Design review of an antibody Fv against a Microviridae nonstructural protein

The target was a nonstructural protein from unclassified Microviridae, possibly a single domain of it: MKLFSVFDSKASTFCIPFVSQNDSTALRDFAHAASDRNLEIGKYPTDFSLFRIGSFDKTTGVVVPEATPVSLGVAASLINFEG

The starting Fv, numbered sequentially along each chain, was: VH: QVQLVQSGAEVKKPGASVKVSCKASGYKFTGLAIHWVRQAPGQGLEWMGYILTHIDSTEYNQKFKDRVTMTRDTSTSTVYMELSSLRSEDTAVYYCARALILDGVIDYWGQGTLVTVSS VL: DVVMTQSPLSLPVTLGQPASISCRSSQSLLDSYGYTYLHWFQQRPGQSPRRLIYKVSNRASGVPDRFSGSGSGTDFTLKISRVEAEDVGVYYCSQSLDDIPTFGGGTKVEIK

Backbone model:
């Protein structure tokens, strides 16, 4: 499991962290939220960025933080993916 | 139109390495997961791993974790899969395949690259 | 790992008749948003796989309406209402719930 948080640049704070299986699933969920106009992320997609902040070992219960949060992208850039 | 064009067939000896390329065209290269899936002769499909195209993030099948490396070159819209310490059971057609991150489902496949490992 | 089990492994069919392929997963493929990550790929002889059906019942672009998918939970079915000569090949079910796909063993469809 990996640990993630959304950074709110207007509030200069990270939101409550969450777990996801991998970077791909976290990005998929974040992009869906960014596409929802009823959510703050969807209303202001330039203000929110997804970060990986660590990992969680389900066997040992150990949390290992990233040395620094790793940016996975700004919400605005993710809703414009083509293909 | 969307295309994934792979490098040509290779013949290798046991213990060698192979590096297969996959060039994407007809769409924006970022926002994708590029998967690598292999198919041994007469066999089914075996997932090897993926690489994300907008960040340096990979996930590998545990079976290949210590022998496979996937890389990307955004300037050429190309991903690479390198498999080391080749064995005869690694003889297969190697496919790259894309999934949009938003969609999460493989939608287009490359033409395949035959890698033959013979002693 | 999510194990995908297909049956039958070989399916000889008469041209113009229906065909049905079963796929079972070792666990539910339903996510918390109500999406079910079960897909079908077709591989014609000598060709790369192509996407046929995604998320249970959605036909990919260019796929004829004689192909349909159904199922829920762990049990899924691909149907071909009237088999044509071009439908010969191997059909694979696949799951991608965690964006880590696994595949069924394949079902070889051939004209008898």
């Amino acid at each position: 499991m990996k640990l993630f948080s959304v950074f709110d640049s207007k509030a200069s704070t990270f939101c409550i962290p969450f777990v996801s299986q991998n970077d791909s699933t976290a990005l998929r969920d974040f992009a869906h939220a960014a596409s929802d106009r009823n959510l703050e992320i969807g209303k202001y997609p330039t203000d929110f960025s997804l970060f990986r902040i660590g990992s969680f070992d389900k066997t040992t219960g150990v949390v290992v933080p990233e040395a620094t949060p790793v940016s996975l992208g700004v919400a605005a850039s993710l809703i414009n993916f083509e293909g | 139109q969307v295309q994934l064009v792979q490098s040509g067939a290779e013949v290798k000896k046991p213990g060698a390495s192979v590096k297969v390329s996959c060039k994407a065209s007809g769409y924006k290269f970022t926002g994708l997961a590029i998967h690598w899936v292999r198919q041994a002769p007469g066999q089914g499909l075996e997932w090897m791993g993926y690489i994300l195209t907008h960040i340096d993030s990979t996930e590998y099948n545990q079976k290949f974790k210590d022998r496979v490396t996937m890389t990307r070159d955004t300037s050429t819209s190309t991903v690479y899969m390198e498999l080391s310490s080749l064995r005869s059971e690694d003889t297969a057609v190697y496919y790259c395949a894309r999934a949009l991150i938003l969609d999460g489902v493989i939608d287009y496949w490359g033409q395949g690259t035959l890698v033959t490992v013979s002693s | 790992d999510v194990v995908m089990t297909q049956s039958p492994l070989s399916l000889p069919v008469t041209l113009g008749q229906p065909a049905s392929i079963s796929c079972r997963s070792s666990q539910s493929l339903l996510d918390s948003y109500g999406y079910t990550y079960l897909h079908w790929f077709q591989q014609r002889p000598g060709q790369s796989p192509r996407r046929l059906i995604y998320k249970v019942s959605n036909r990919a672009s260019g796929v004829p309406d004689r192909f349909s998918g159904s199922g829920s939970g762990t049990d899924f079915t691909l149907k071909i209402s009237r088999v044509e000569a071009e439908d010969v090949g191997v059909y694979y079910c696949s799951q991608s719930l965690d964006d880590i796909p696994t595949f069924g063993g394949g079902t070889k469809v051939e004209i008898k």

All structures and binding effects here were computed rather than measured, and they may be mistaken.

With heavy p.Ser57Lys + light p.Asp99Glu, the first step gave a binder predicted to bind less avidly than the parent sequence, meaning the best design so far. Heavy Lys57 traded serine's hydrogen bond to target Asp23 for a salt bridge. Light Glu99 kept a hydrogen bond to target Ser24 but lost aspartate's packing and its salt bridge to target Arg28. The pose shifted and heavy Tyr50 let go of target Asn22 and Ser24, suggesting that the longer side chains fitted poorly. Neither edit was kept.

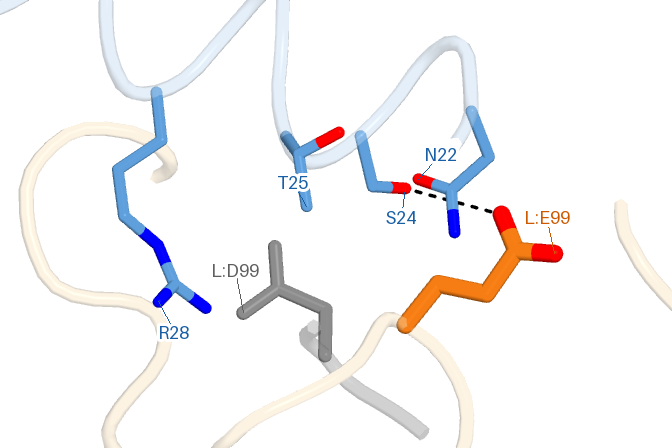
Light p.Asp99Glu near target Asn22, Ser24, Thr25 and Arg28, with the old side chain gray, the new one orange and target residues blue. Dashes in these pictures mark polar contacts in a single prediction; a bond that most other predictions lack is treated as absent in the text.

When heavy p.Glu59Gln + p.Gly104Ser was introduced, the predicted verdict for binding was impairment. Heavy Glu59 had formed a salt bridge with target Lys2 and packed against Asn22, whereas neutral glutamine only grazed Asn22. Heavy Ser104 gained a hydrogen bond to target Arg28, but this apparently could not offset the lost charge pair and looser packing by heavy Leu52 and His54. Both edits were dropped.

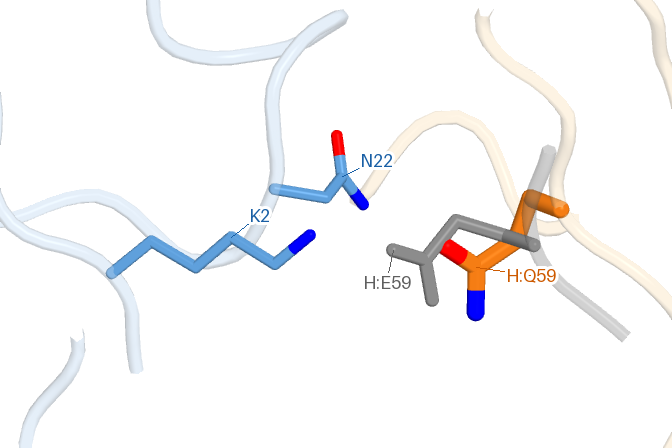
Heavy p.Glu59Gln with target Lys2 and Asn22.

The heavy p.Glu59Ser + light p.Asp98Glu variant's predicted engagement with the target faded sharply, and it was discarded. In the parent sequence, heavy Glu59 and light Asp98 both contacted target Asn22, and they also reached target Lys2 and Gln21, respectively. Disturbing both sides of this loop may have been too much, but no reliable pose emerged to show it.

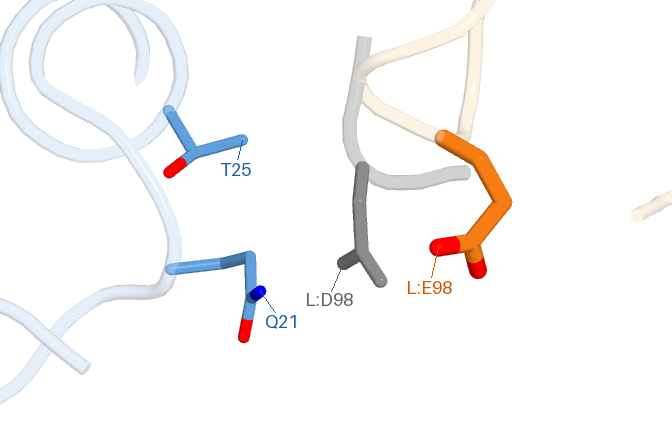
Light p.Asp98Glu with target Gln21 and Thr25.

The computed binding call for heavy p.Gly31Ile + p.Ile55Leu was essentially no change. Heavy Ile31 packed against target Leu78 and Phe81, where glycine had only brushed Phe81, and heavy Leu55 took over isoleucine's contact with target Leu72. Heavy His54 lost its packing on target Leu27, however. The extra hydrophobic contact brought no net benefit, and the parent sequence stayed.

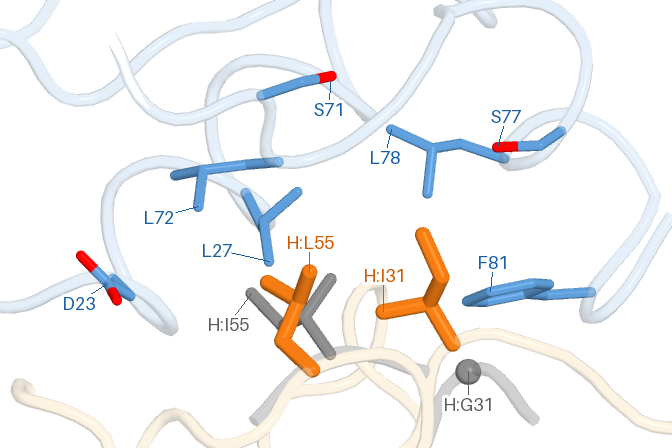
Heavy p.Ile55Leu + p.Gly31Ile with target Leu27, Leu72, Leu78 and Phe81.

Variant light p.Tyr37Ala + p.Asp99Gly behaved in the prediction as a compromised binder and was set aside. Light Tyr37 had hydrogen-bonded to and packed against target Arg28, and light Asp99 had paired with its charge. Alanine made no steady contact, and glycine only skimmed target Ser24 and Thr25. Removing both partners of the arginine together was a plausible cause.

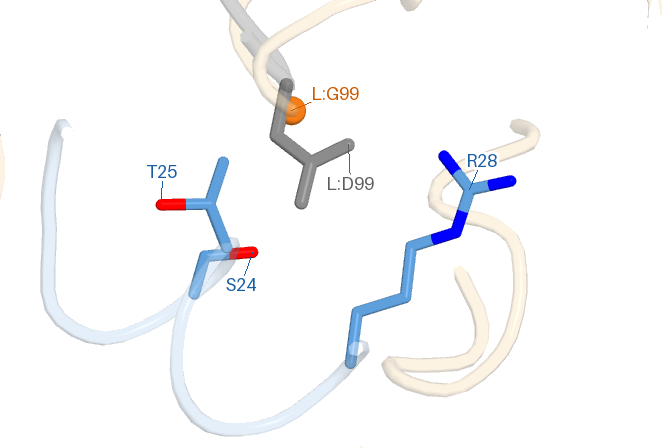
Light p.Asp99Gly with target Ser24, Thr25 and Arg28.

With heavy p.Thr30Val + p.Leu102Tyr, the binder was expected to bind about as before. Heavy position 30 remained at the fringe of target Phe81. Heavy Tyr102, in CDR-H3, preserved leucine's packing on target Ala31 and His32 and added a hydrogen bond from its backbone to His32. This helix face evidently had room for a ring, but the pair was not adopted.

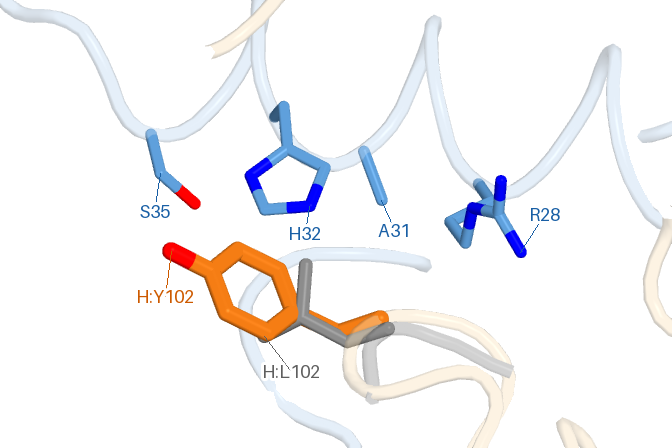
Heavy p.Leu102Tyr with target Arg28, Ala31, His32 and Ser35.

Once heavy p.Gly31Glu + p.Ile101Ala was introduced, the computed verdict was impairment. Heavy Ile101 had spanned target Leu27 and Phe81, while alanine reached only Phe81, and heavy His54 also left Leu27. Heavy Glu31 packed on Phe81, putting a charge beside a hydrophobic surface. Either that mismatch or the uncovered leucine could have been responsible, and both edits were rejected.

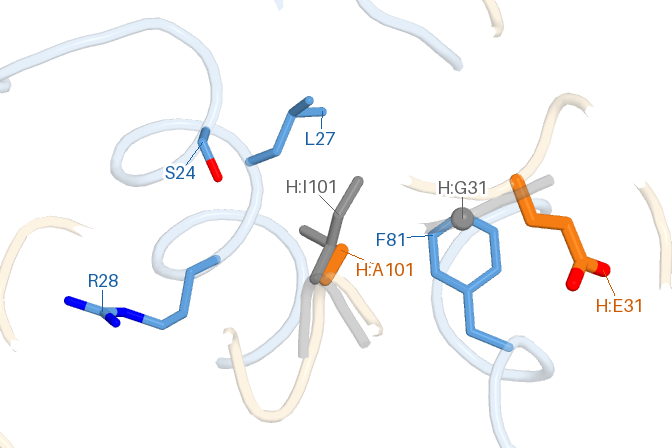
Heavy p.Ile101Ala + p.Gly31Glu with target Ser24, Leu27, Arg28 and Phe81.

The heavy p.Ser57Asn + light p.Leu97Phe variant's modelled engagement fell steeply, so it went no further. Heavy Ser57 had hydrogen-bonded to target Asp23, and the backbone of light Leu97 to target Arg28. Larger side chains might have upset either bond, but the complex could not be placed with confidence and the cause stayed unknown.

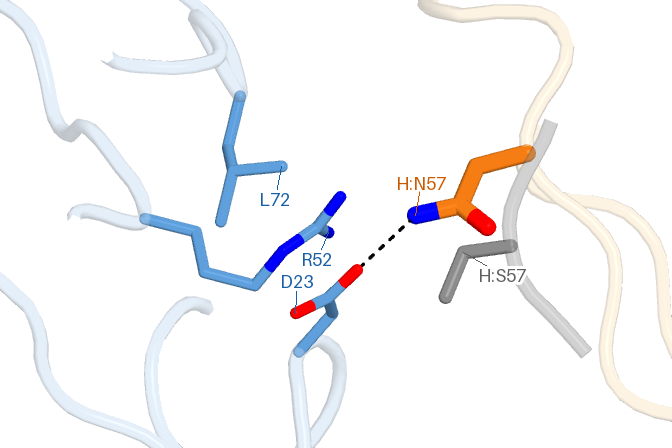
Heavy p.Ser57Asn with target Asp23, Arg52 and Leu72.

The predicted binding call for heavy p.Ser57Pro + p.Arg98Val was a loss. Proline, which cannot donate a hydrogen bond, barely met target Asp23, and nearby heavy Tyr50 and Leu52 lost contacts across target Asn22 to Ser24. Heavy position 98 had no steady target contact either way, though it could have influenced the shape of CDR-H3. Neither edit was retained.

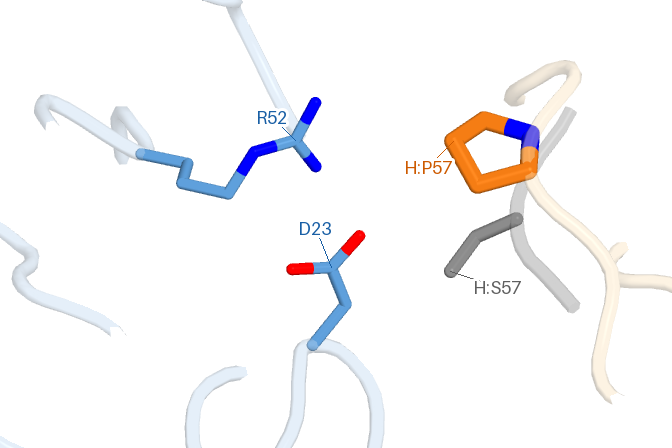
Heavy p.Ser57Pro with target Asp23 and Arg52.

Variant heavy p.Leu102Arg + light p.Pro101Ile was modelled as roughly equivalent to the parent sequence and was not taken up. Heavy Arg102 still packed on target Ala31, but exchanged leucine's packing on His32 for a hydrogen bond from its own backbone. Light position 101 stayed clear of the target. Heavy Glu59 lost its salt bridge to target Lys2 without a net penalty, so that pair was apparently not indispensable.

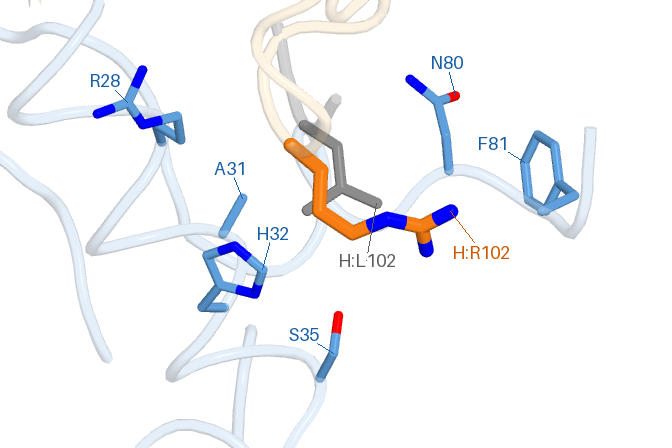
Heavy p.Leu102Arg with target Arg28, Ala31, His32 and Phe81.

With heavy p.Leu32Thr + p.Ser57Thr, the binder was predicted to hold the target much as before, and the parent sequence stood. Heavy position 32 made no steady contact in either form, and heavy Thr57 reproduced serine's hydrogen bond and packing with target Asp23. Set beside the lysine, asparagine and proline variants, this suggested a preference for a small hydroxyl side chain, although each had carried a second edit.

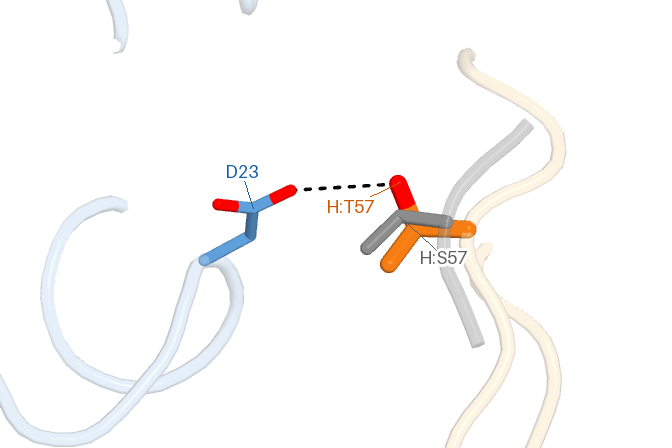
Heavy p.Ser57Thr with target Asp23.

When heavy p.Leu102Tyr + p.Asp103Glu was introduced, the predicted verdict was improvement, and both edits entered the parent sequence. Heavy Tyr102 kept leucine's packing on target Ala31 and His32, reached Phe81, and hydrogen-bonded to His32 through both backbone and side chain. Heavy Glu103 gave up aspartate's faint contact with target Arg28. Since tyrosine had brought no gain alongside heavy p.Thr30Val, the credit belonged to the pair, with glutamate perhaps letting the loop seat the ring better.

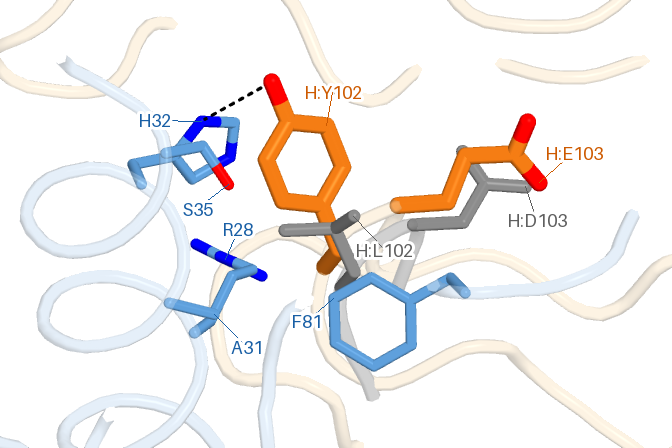
Heavy p.Leu102Tyr + p.Asp103Glu with target Arg28, Ala31, His32 and Phe81.

The light p.Ser32Asn + p.Tyr33Arg variant's predicted engagement intensified, and both edits were carried forward. Light Tyr33, in CDR-L1, had only packed on target Asp29, whereas arginine formed a salt bridge with it and packed on His32. Light Asn32 came just within reach of Asp29. The new charge pair probably outweighed the arginine's closeness to positively charged target Arg28, though the edits were not separated.

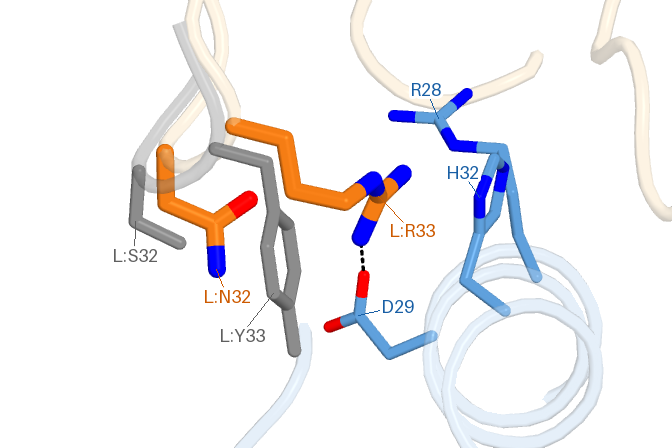
Light p.Tyr33Arg + p.Ser32Asn with target Arg28, Asp29 and His32.

The computed binding call for heavy p.Leu100Val + light p.Ile100Tyr was a large loss, and the variant was abandoned. Heavy Leu100 had only grazed target Asn80 and Glu82, and light Ile100 had only grazed target Asn22. Such slight contacts did not explain the result, and no trustworthy pose was obtained. These residues may have supported the shapes of their loops.

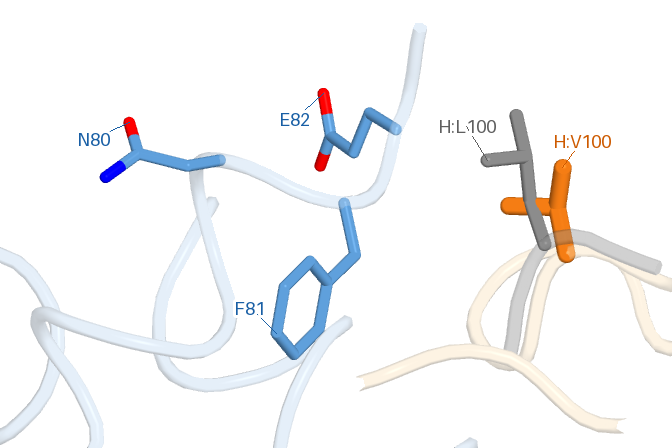
Heavy p.Leu100Val with target Asn80, Phe81 and Glu82.

Variant light p.Arg33Gln + p.Ile100Gln behaved in the model as a weaker binder, so the parent sequence remained. Light Gln33 hydrogen-bonded to target His32 but lost the salt bridge to Asp29, which now lay close to the like-charged light Asp31. Light Gln100 stayed marginal, near target Gln21 and Asn22. The result fitted a preference for positive charge opposite Asp29, although the second edit could also have contributed.

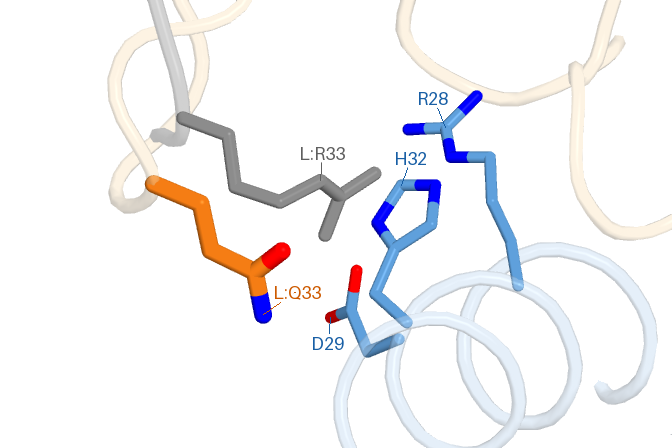
Light p.Arg33Gln with target Arg28, Asp29 and His32.

With heavy p.Ala33Ile + light p.Asp99Gly, the binder was predicted to bind more avidly, and this became the parent sequence. Heavy Ile33 packed on target Ser24, which alanine had not reached. Light Gly99 gave up aspartate's hydrogen bond to Ser24 and salt bridge to Arg28, but heavy Tyr50 now bonded to the backbone of target Ser24, and the backbone of light Ser96 to target Arg28. The same glycine had fared worse when paired with light p.Tyr37Ala. Keeping that tyrosine and filling the space beside Ser24 may have made the aspartate dispensable.

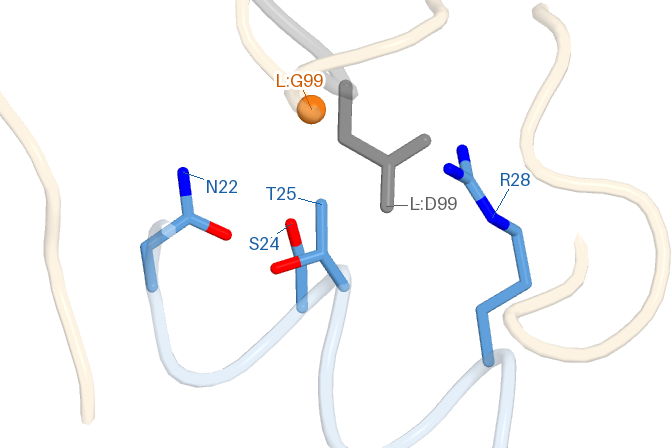
Light p.Asp99Gly with target Asn22, Ser24, Thr25 and Arg28.

Once heavy p.Thr30Val + p.Leu52Ile was introduced, the expected verdict was little or no change. Heavy Ile52 packed on target Asp23 and Leu27, which leucine had by then touched only lightly, and heavy Val30 brushed target Ser77. The closer packing yielded no evident advantage, and neither edit was kept.

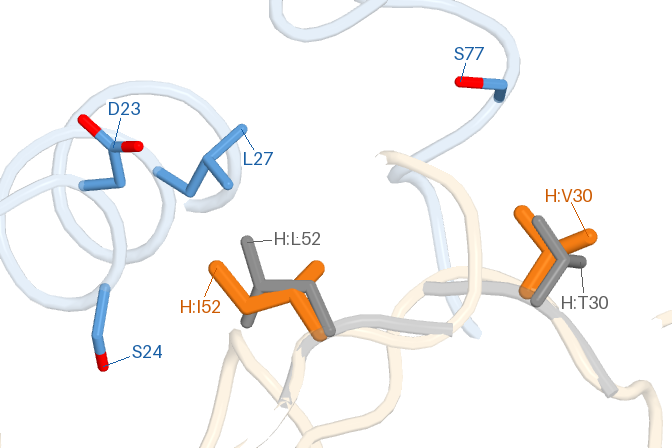
Heavy p.Leu52Ile + p.Thr30Val with target Asp23, Ser24, Leu27 and Ser77.

The heavy p.Leu52Ile + p.Leu100Ile variant's predicted engagement remained about steady, and it was not adopted. Heavy Ile52 again packed on target Asp23 and Leu27. Heavy Ile100 reached target Phe81, where leucine had made no steady contact, and so did heavy Leu32. As with heavy Ile31 earlier, more packing on Phe81 did not translate into a gain.

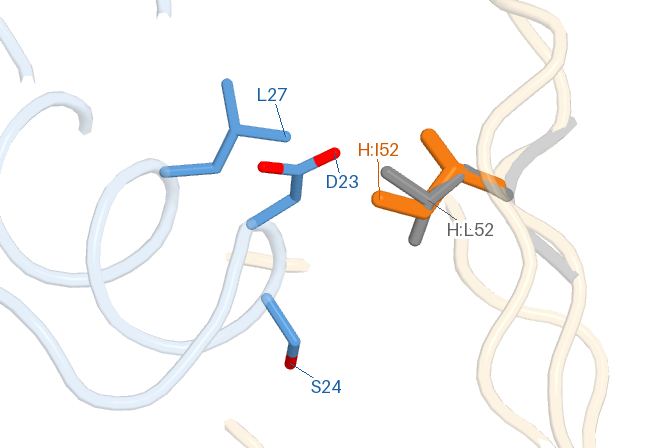
Heavy p.Leu52Ile with target Asp23, Ser24 and Leu27.

The best design carried heavy p.Ala33Ile + p.Leu102Tyr + p.Asp103Glu and light p.Ser32Asn + p.Tyr33Arg + p.Asp99Gly. It was predicted to bind far better than the starting Fv, with a confidently modelled interface, and its sequence was: VH: QVQLVQSGAEVKKPGASVKVSCKASGYKFTGLIIHWVRQAPGQGLEWMGYILTHIDSTEYNQKFKDRVTMTRDTSTSTVYMELSSLRSEDTAVYYCARALIYEGVIDYWGQGTLVTVSS VL: DVVMTQSPLSLPVTLGQPASISCRSSQSLLDNRGYTYLHWFQQRPGQSPRRLIYKVSNRASGVPDRFSGSGSGTDFTLKISRVEAEDVGVYYCSQSLDGIPTFGGGTKVEIK

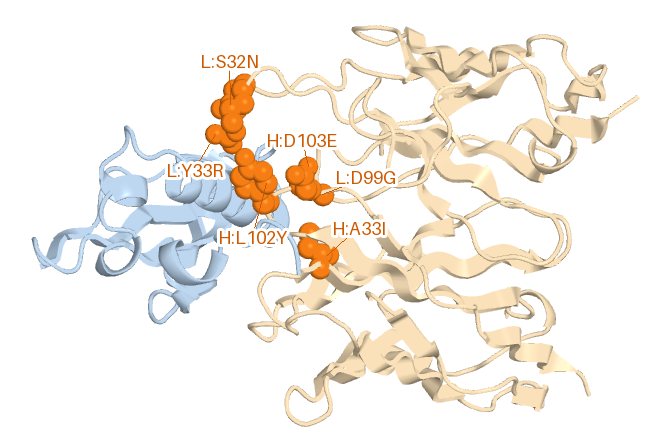
The whole final complex, with the target pale blue, the binder pale orange and side chains that differ from the start shown as orange spheres.

The predictions favored a binder built around the target's Gln21 and Asn22 loop and the helix from Asp23 to His32. At the near end, they favored a small hydroxyl side chain at heavy 57 for target Asp23, with heavy Tyr50 hydrogen-bonding to target Asn22 and Ser24. Heavy Glu59 faced target Lys2, and light Asp98 held the loop. Hydrophobic heavy Ile33 beside target Ser24 did well together with light Gly99.

Further along, target Arg28 was held by the ring of light Tyr37 and the backbones of light Ser96 and Leu97, without needing a salt bridge. The favored partners for target Asp29 and His32 were a positive side chain at light 33 and a hydrogen-bonding aromatic at heavy 102, the latter accompanied by heavy Glu103. Sizeable aliphatic residues at heavy 101 and 55 covered target Leu27 and Leu72, and heavy His54 bonded to the Leu72 backbone.

With the caveat that every edit was tested in a pair, the predictions argued against lysine, asparagine or proline at heavy 57, removing the charge at heavy 59 or light 33, shrinking heavy Ile101, and stripping both side-chain partners from target Arg28. The largest predicted losses all included a larger side chain at light 97, 98 or 100 in CDR-L3, while extra packing on target Phe81 offered little by itself.